# Fitting a minibinder to a helical surface of a PH domain-containing protein

How can a small protein complement helices that mix greasy side chains with histidines and positive charges? Covering nonpolar surface is generally favorable, but burying a polar group without a partner carries a cost. That is the problem this site on a PH domain-containing protein from Hyphomicrobiales poses for a 63-residue minibinder.

Target: MSVRPGTERKVPEEQKMDLLERLGALHHALQLGATVEDTQAWMQALVAIRREVEADPASDRYDRETVDVMERKIAELVSEIVAGKAEPDFKPARTWVAALGAAVHRRRSAAAGNGGESGTKLN

Starting binder: DFPDIRDEKEDEAIKKLEKIYGKDKVEKILKNPYSKEFWDLQEKIGDIADDKAEKIMAELKKQ

A model of the two together, with the target as the first chain:
Amino acid sequence: MSVRPGTERKVPEEQKMDLLERLGALHHALQLGATVEDTQAWMQALVAIRREVEADPASDRYDRETVDVMERKIAELVSEIVAGKAEPDFKPARTWVAALGAAVHRRRSAAAGNGGESGTKLN
Amino acid sequence: DFPDIRDEKEDEAIKKLEKIYGKDKVEKILKNPYSKEFWDLQEKIGDIADDKAEKIMAELKKQ
């Protein structure tokens, strides 16, 4: 029995997303493949991601340098898409989005004060 | 600046993890980048893929 009648609503655009949620959404978009029109949303996501990394006092030099690489890989992908390459290479961009998210995820486990083992334990 | 060999090493790391956890399980987890399991797996991928690069950068940051 469903308890969610009338749930076909659009999610509010201004709902604040957590940094990991932003990175997951970007990774998901890069799994789906994309058109030139999608690239604008990616560039907006990059701005938000860099802003959040720079604002987070737990971020370190590794996180910021990983953002730099991620941005470069996405810019290279965008360049391929805009140039009309038949099979743009999405893998480097996905890899570095995932690398940044893994770094953020790891540091949040350590910052929780449990050594990272019990606060964000794998299944 | 930063070595970006991670993407070449990612495929190797994923294949190693598929041998450990099963190909179907790894592929299912990697489809859902909103899950905790996804990020836990990505930490493991990073440990395998970036081990030398992370160690080198950590040594440089100490200077």
């Amino acid at each position: 029995m469903s308890v969610r009648p009338g749930t076909e609503r659009k999610v509010p655009e201004e709902q604040k997303m957590d940094l990991l949620e932003r990175l997951g959404a970007l990774h998901h978009a890069l799994q789906l493949g994309a058109t030139v029109e999608d690239t604008q949303a990616w560039m907006q996501a990059l701005v938000a991601i860099r802003r959040e990394v720079e604002a987070d006092p737990a971020s370190d030099r590794y996180d910021r340098e990983t953002v730099d690489v991620m941005e470069r890989k996405i810019a290279e992908l965008v360049s391929e898409i805009v140039a009309g390459k038949a099979e743009p290479d999405f893998k480097p961009a996905r890899t570095w989005v995932a690398a940044l998210g893994a770094a953020v995820h790891r540091r949040r486990s350590a910052a929780a004060g449990n050594g990272g083992e019990s606060g964000t334990k794998l299944n | 600046d930063f070595p970006d060999i991670r993407d070449e090493k990612e495929d190797e790391a994923i294949k190693k993890l598929e041998k450990i956890y099963g190909k179907d399980k790894v592929e299912k987890i990697l489809k859902n980048p909103y899950s905790k399991e996804f990020w836990d797996l990505q930490e493991k991928i990073g440990d395998i893929a970036d081990d030398k690069a992370e160690k080198i950068m950590a040594e440089l940051k100490k200077q």

All structures and outcomes here are computed predictions, not measurements. Each variant is made from, and compared with, the best design so far.

## Aspartate 4 to tyrosine, proline 33 to histidine

Q: Is my colleague right that aspartate 4 to tyrosine with proline 33 to histidine weakens binding?

A: Yes, predicted binding is weaker. Binder position 4 trades salt bridges with target Arg72 and Lys73 for contact with Val69. The new histidine adds a hydrogen bond to target His27, but the binder's backbone bond to target Gln31 disappears. Neither swap can be blamed alone.

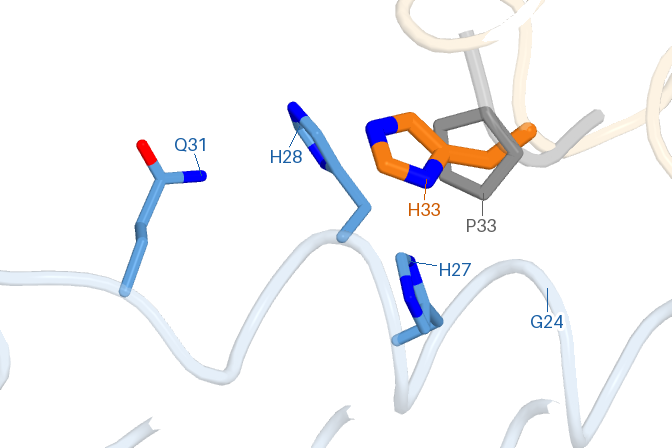
Proline 33 to histidine, with the old side chain gray, the new one orange, and target Gly24, His27, His28 and Gln31 blue. The close-ups each come from a single predicted structure, whose polar contacts are dashed; some don't hold up in repeat predictions, and the text doesn't count them.

## Arginine 6 to proline, tyrosine 34 to arginine

Q: Does arginine 6 to proline with tyrosine 34 to arginine do anything to binding?

A: Yes, predicted binding is far weaker, and the binder cannot be placed reliably. The original arginine lies against target Thr95, Trp96 and Ala99, and the tyrosine against Gly24, Ala25 and His28. Proline may disrupt the binder's first helix, though either swap could be responsible.

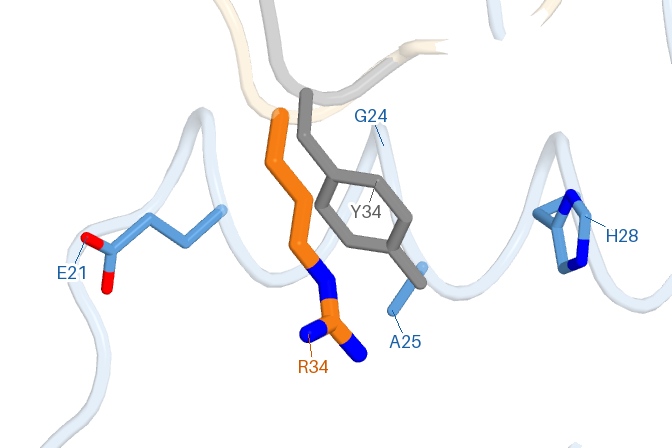
Tyrosine 34 to arginine, with target Glu21, Gly24, Ala25 and His28.

## Aspartate 40 to glutamate

Q: Might the aspartate 40 to glutamate variant bind more poorly?

A: No, similar binding is expected, and the swap is not kept. The longer acid loses a hydrogen bond to target His105, and binder Glu43 loses its salt bridge to target Arg106, suggesting that neither link is essential.

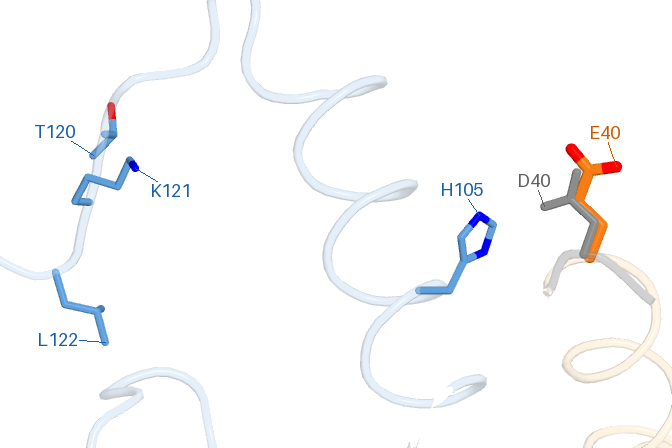
Aspartate 40 to glutamate, with target His105, Thr120, Lys121 and Leu122.

## Tryptophan 39 to threonine

Q: Would tryptophan 39 to threonine help or hurt?

A: It is predicted to hurt badly, leaving no dependable pose. From the binder's third helix, tryptophan spans target Leu20, Leu23, Ala98, Gly101 and His105. Threonine is probably too small to cover this largely nonpolar patch.

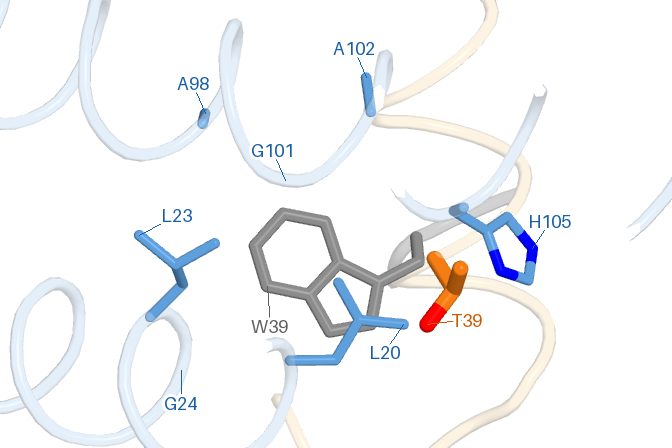
Tryptophan 39 to threonine, laid onto the earlier design's pose, with target Leu20, Leu23, Ala98, Gly101 and His105.

## Glutamate 37 to glutamine, aspartate 47 to tryptophan

Q: How does glutamate 37 to glutamine with aspartate 47 to tryptophan affect affinity?

A: Predicted affinity decreases. Binder position 37 makes no lasting contact either way, while position 47 exchanges a salt bridge with target Arg106 for packing against it. Contacts with target Tyr62, Gln31 and His27 also go, so the pair may shift how the binder sits.

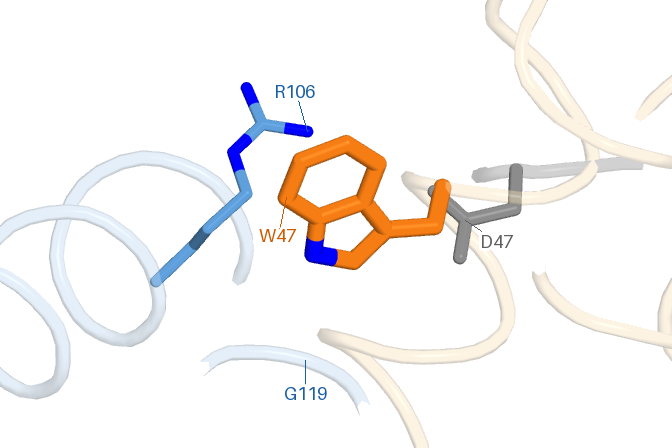
Aspartate 47 to tryptophan, with target Arg106 and Gly119.

## Aspartate 4 to asparagine

Q: My colleague thinks aspartate 4 to asparagine weakens binding. Is that true?

A: No, predicted binding is comparable, and aspartate stays. The neutral amide gives up salt bridges with target Arg72 and Lys73 and only grazes the latter. Those charge pairs apparently add little, perhaps because water competes for them.

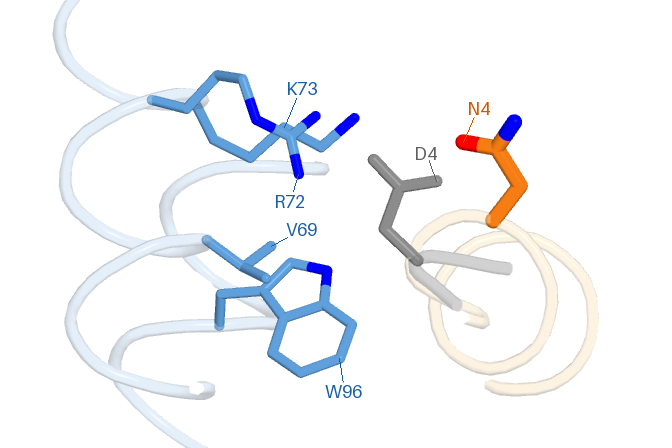
Aspartate 4 to asparagine, with target Val69, Arg72, Lys73 and Trp96.

## Glutamate 10 to aspartate

Q: Does glutamate 10 to aspartate change binding at all?

A: Yes, it strengthens predicted binding and is carried forward. The shorter acid loses its hydrogen bond and most of its contact with target Thr95, while binder Asp7 gains contact with target Lys91. With other contacts also lost, the improvement has no clear explanation.

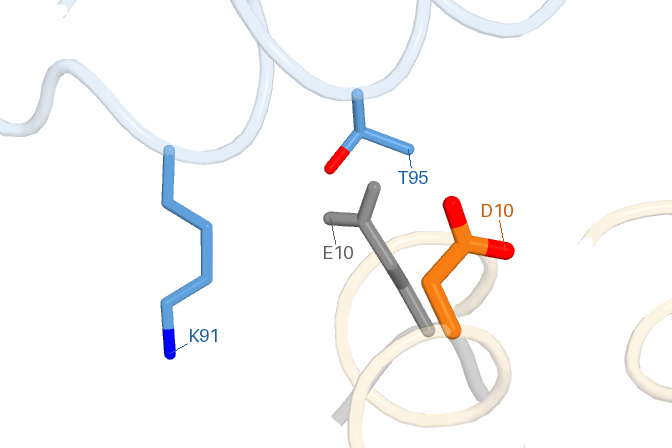
Glutamate 10 to aspartate, with target Lys91 and Thr95.

## Phenylalanine 38 to threonine

Q: Might phenylalanine 38 to threonine give poorer binding?

A: Yes, much poorer binding is expected, and no trustworthy pose emerges. The phenylalanine rests against target His27, next to binder Trp39. A small, branched threonine probably cannot replace that ring contact, and it also suits helices less well.

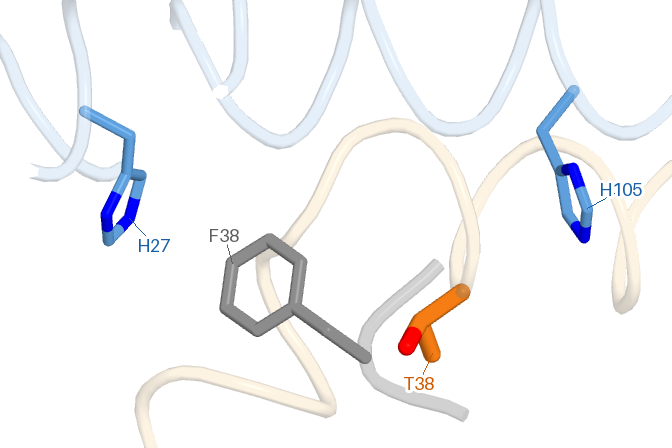
Phenylalanine 38 to threonine, laid onto the earlier design's pose, with target His27 and His105.

## Arginine 6 to alanine

Q: Would arginine 6 to alanine help or hurt the interaction?

A: It hurts predicted binding greatly. Arginine lies along target Thr95 and Trp96, whereas alanine scarcely reaches Thr95. Binder Phe2 and Pro3 also lose contacts with target Trp96, suggesting that the long side chain helps seat this end of the helix.

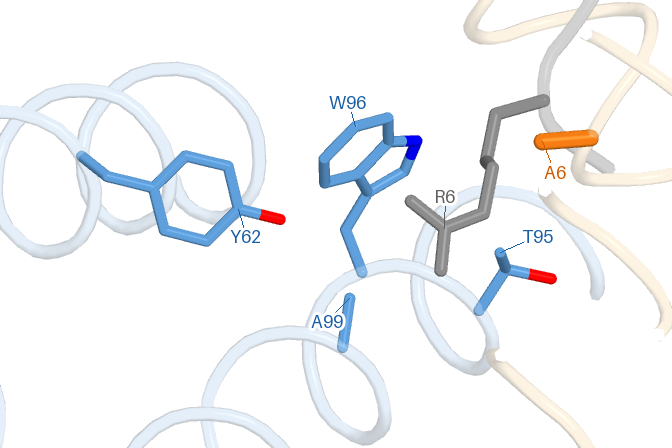
Arginine 6 to alanine, with target Tyr62, Thr95, Trp96 and Ala99.

## Phenylalanine 2 to tryptophan

Q: What is the effect of phenylalanine 2 to tryptophan on affinity?

A: Computed affinity increases, making this the best design so far. The larger ring actually touches target Trp96 less, so the benefit may be indirect. Although some contacts go, binder Asp7 gains a salt bridge to target Lys73 and a hydrogen bond to Trp96, and binder Asp10 settles against target Thr95.

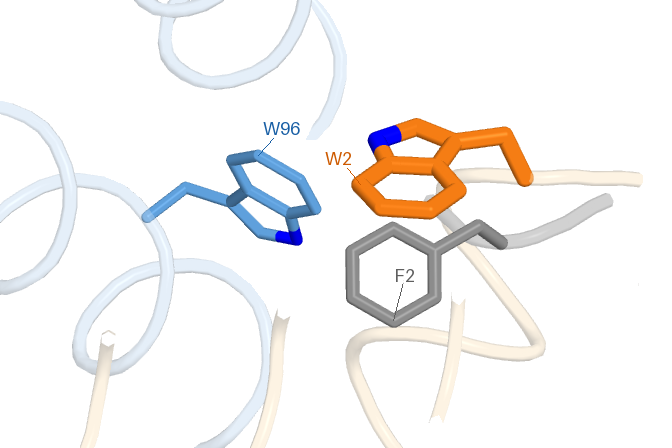
Phenylalanine 2 to tryptophan, with target Trp96.

## Glutamate 43 to phenylalanine, aspartate 47 to glutamate

Q: Does glutamate 43 to phenylalanine with aspartate 47 to glutamate weaken binding, as my colleague thinks?

A: Yes, predicted binding falls sharply. Phenylalanine still touches target Arg106 but cannot reproduce glutamate's hydrogen bonds to it and His105. Binder position 47 also loses its salt bridge to target Arg106. Stripping this patch of polar partners may explain the fall, though the swaps' effects cannot be separated.

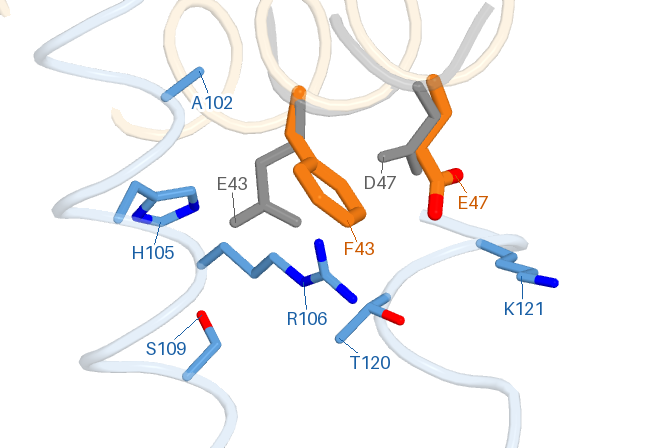
Glutamate 43 to phenylalanine and aspartate 47 to glutamate, with target His105, Arg106, Thr120 and Lys121.

## Lysine 31 to proline

Q: Does lysine 31 to proline do anything to binding?

A: Yes, it greatly weakens predicted binding. Lysine only brushes target Gln31, and proline His28, while binder Tyr34 loses a hydrogen bond to that histidine. These changes seem too small to explain the drop. Proline, lacking a backbone amide hydrogen, may distort the binder's second helix.

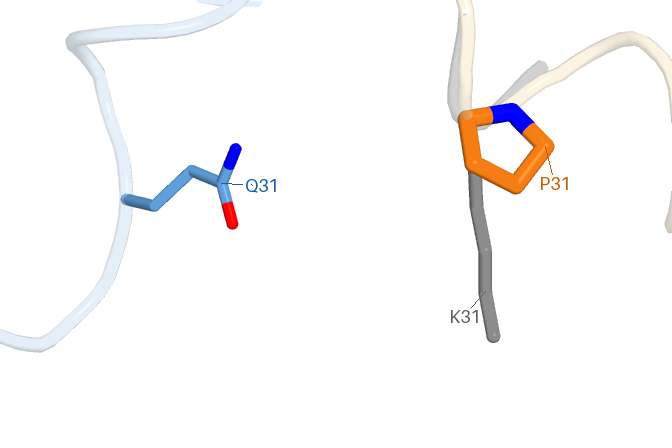
Lysine 31 to proline, with target Gln31.

## Lysine 36 to glutamine

Q: Might the lysine 36 to glutamine variant bind less well?

A: No, binding is predicted to be similar, and lysine stays. Both side chains only skim target His105, so the positive charge here seems to matter little.

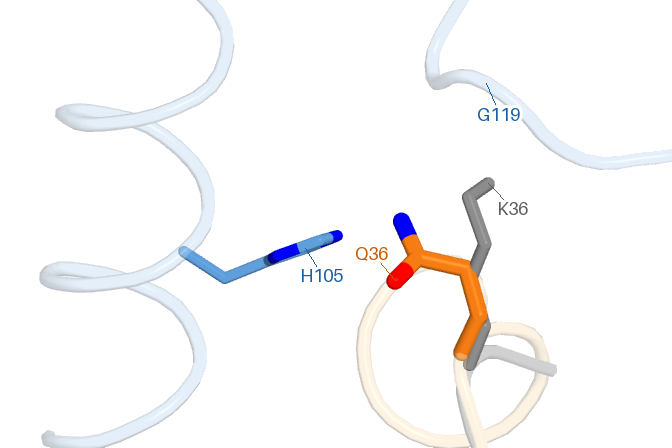
Lysine 36 to glutamine, with target His105 and Gly119.

## Tyrosine 34 to phenylalanine

Q: Would tyrosine 34 to phenylalanine help or hurt?

A: Neither, according to the prediction, and tyrosine remains. Without its hydroxyl, this binder loop residue loses a hydrogen bond to target His28 but still covers Gly24, Ala25 and His28. The hydroxyl therefore looks dispensable.

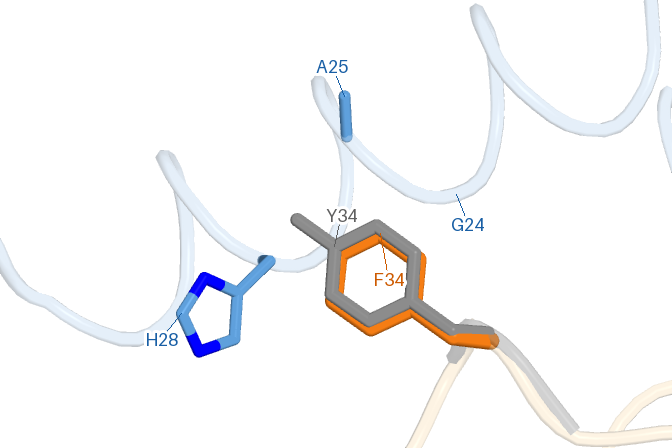
Tyrosine 34 to phenylalanine, with target Gly24, Ala25 and His28.

## Aspartate 7 to glutamate, aspartate 47 to serine

Q: How does aspartate 7 to glutamate with aspartate 47 to serine affect affinity?

A: Predicted affinity increases, and both swaps are carried forward. Binder Glu7 keeps the salt bridge to target Lys73 and the hydrogen bond to Trp96, and now also nestles against Pro92 and Trp96. Serine gives up the salt bridge to target Arg106. The added packing may outweigh that loss, but neither swap is tested alone.

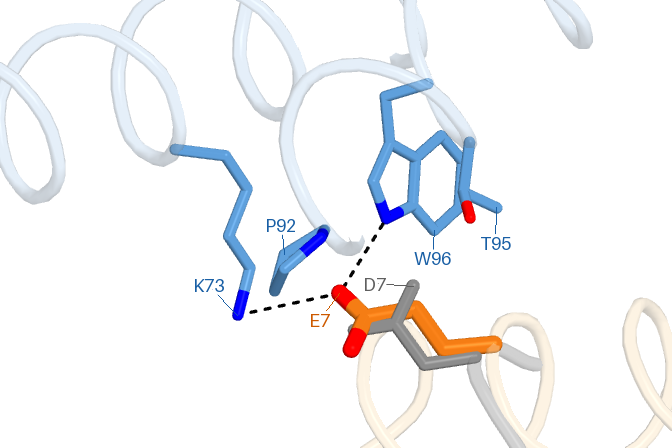
Aspartate 7 to glutamate, with target Lys73, Pro92, Thr95 and Trp96.

## Aspartate 40 to glutamate, glycine 46 to alanine

Q: My colleague expects poorer binding from aspartate 40 to glutamate with glycine 46 to alanine. Do you agree?

A: Yes, predicted binding is far poorer. Binder position 40 loses its hydrogen bond to target His105, the alanine grazes target Ala102, and binder Glu7 loses its links to target Lys73 and Trp96. Since the position 40 swap alone is neutral in the starting design, the added methyl or the combination may displace the binder.

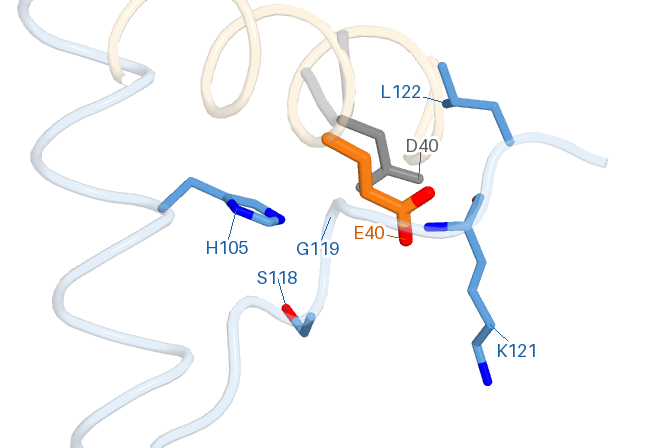
Aspartate 40 to glutamate, with target His105, Ser118, Gly119, Lys121 and Leu122.

## Isoleucine 56 to valine

Q: Does isoleucine 56 to valine alter binding at all?

A: Not really, it is predicted to be neutral and is not kept. Neither residue, late in the binder's third helix, holds any contact with the target, which probably explains why trimming one carbon is tolerated.

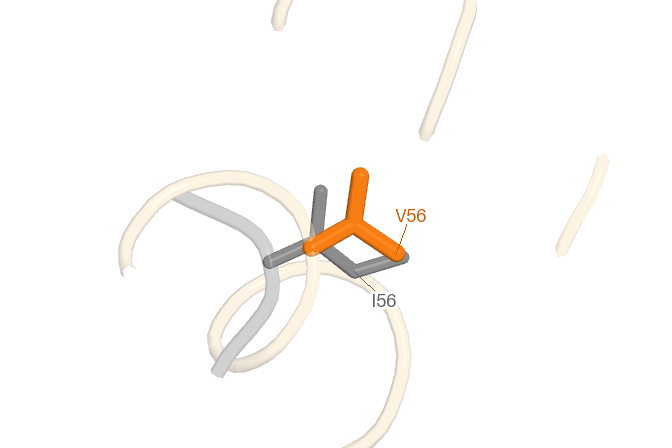
Isoleucine 56 to valine, with no target residue close enough to draw.

## Tryptophan 39 to phenylalanine

Q: Might the tryptophan 39 to phenylalanine variant bind more poorly?

A: Yes, poorer binding is expected, so tryptophan stays. Phenylalanine reaches target Leu20, Gly101 and His105 but not Leu23 or Ala98, and the binder's backbone bond to target Gln31 goes. The loss is milder than with threonine, suggesting that this patch rewards broad coverage.

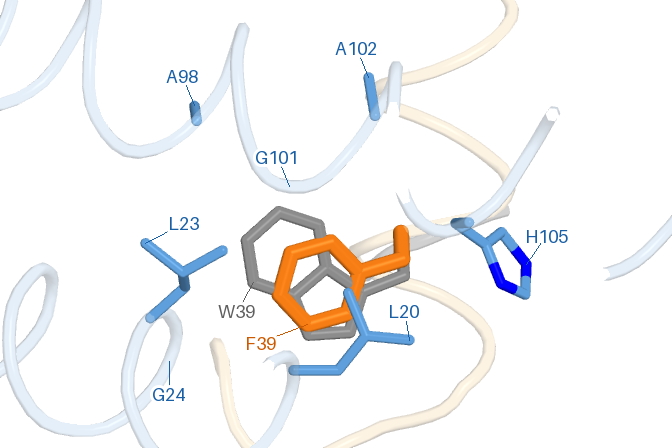
Tryptophan 39 to phenylalanine, with target Leu20, Leu23, Ala98, Gly101 and His105.

## What this target wants

The best design overall carries phenylalanine 2 to tryptophan, aspartate 7 to glutamate, glutamate 10 to aspartate and aspartate 47 to serine. It is predicted to bind far better than the start, with a confidently modelled interface.

Final binder: DWPDIREEKDDEAIKKLEKIYGKDKVEKILKNPYSKEFWDLQEKIGSIADDKAEKIMAELKKQ

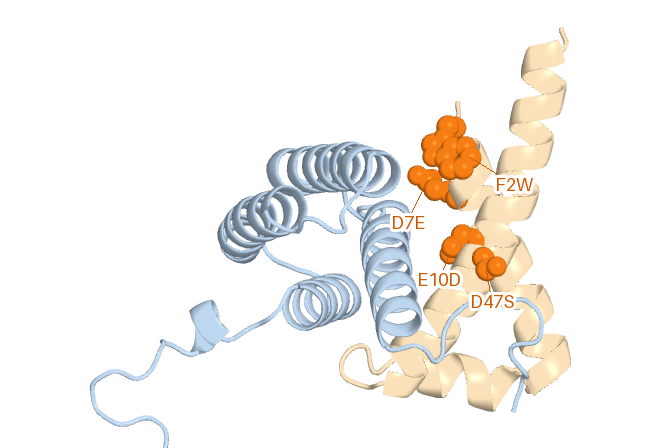
The final complex, with the target pale blue, the binder pale orange and the side chains that differ from the start as orange spheres.

The predictions favor large aromatic side chains on the binder's third helix: Trp39 across the patch around target Leu20, Leu23 and Ala98, and Phe38 against target His27. In the preceding loop, either tyrosine or phenylalanine serves at position 34. Keeping binder Glu43 beside target His105 and Arg106 also seems sensible, though the evidence comes from a paired swap.

On the binder's first helix, they favor tryptophan at position 2, a long arginine at 6 against target Trp96, and a short acid at 10. Glutamate at binder position 7, reaching target Lys73, Pro92 and Trp96, is favored together with serine at binder position 47. The charges at binder positions 4 and 36 appear optional.

The predictions argue against shrinking binder Arg6, Phe38 or Trp39, against proline at helical position 31 and probably 6, and, more tentatively, against enlarging binder Gly46.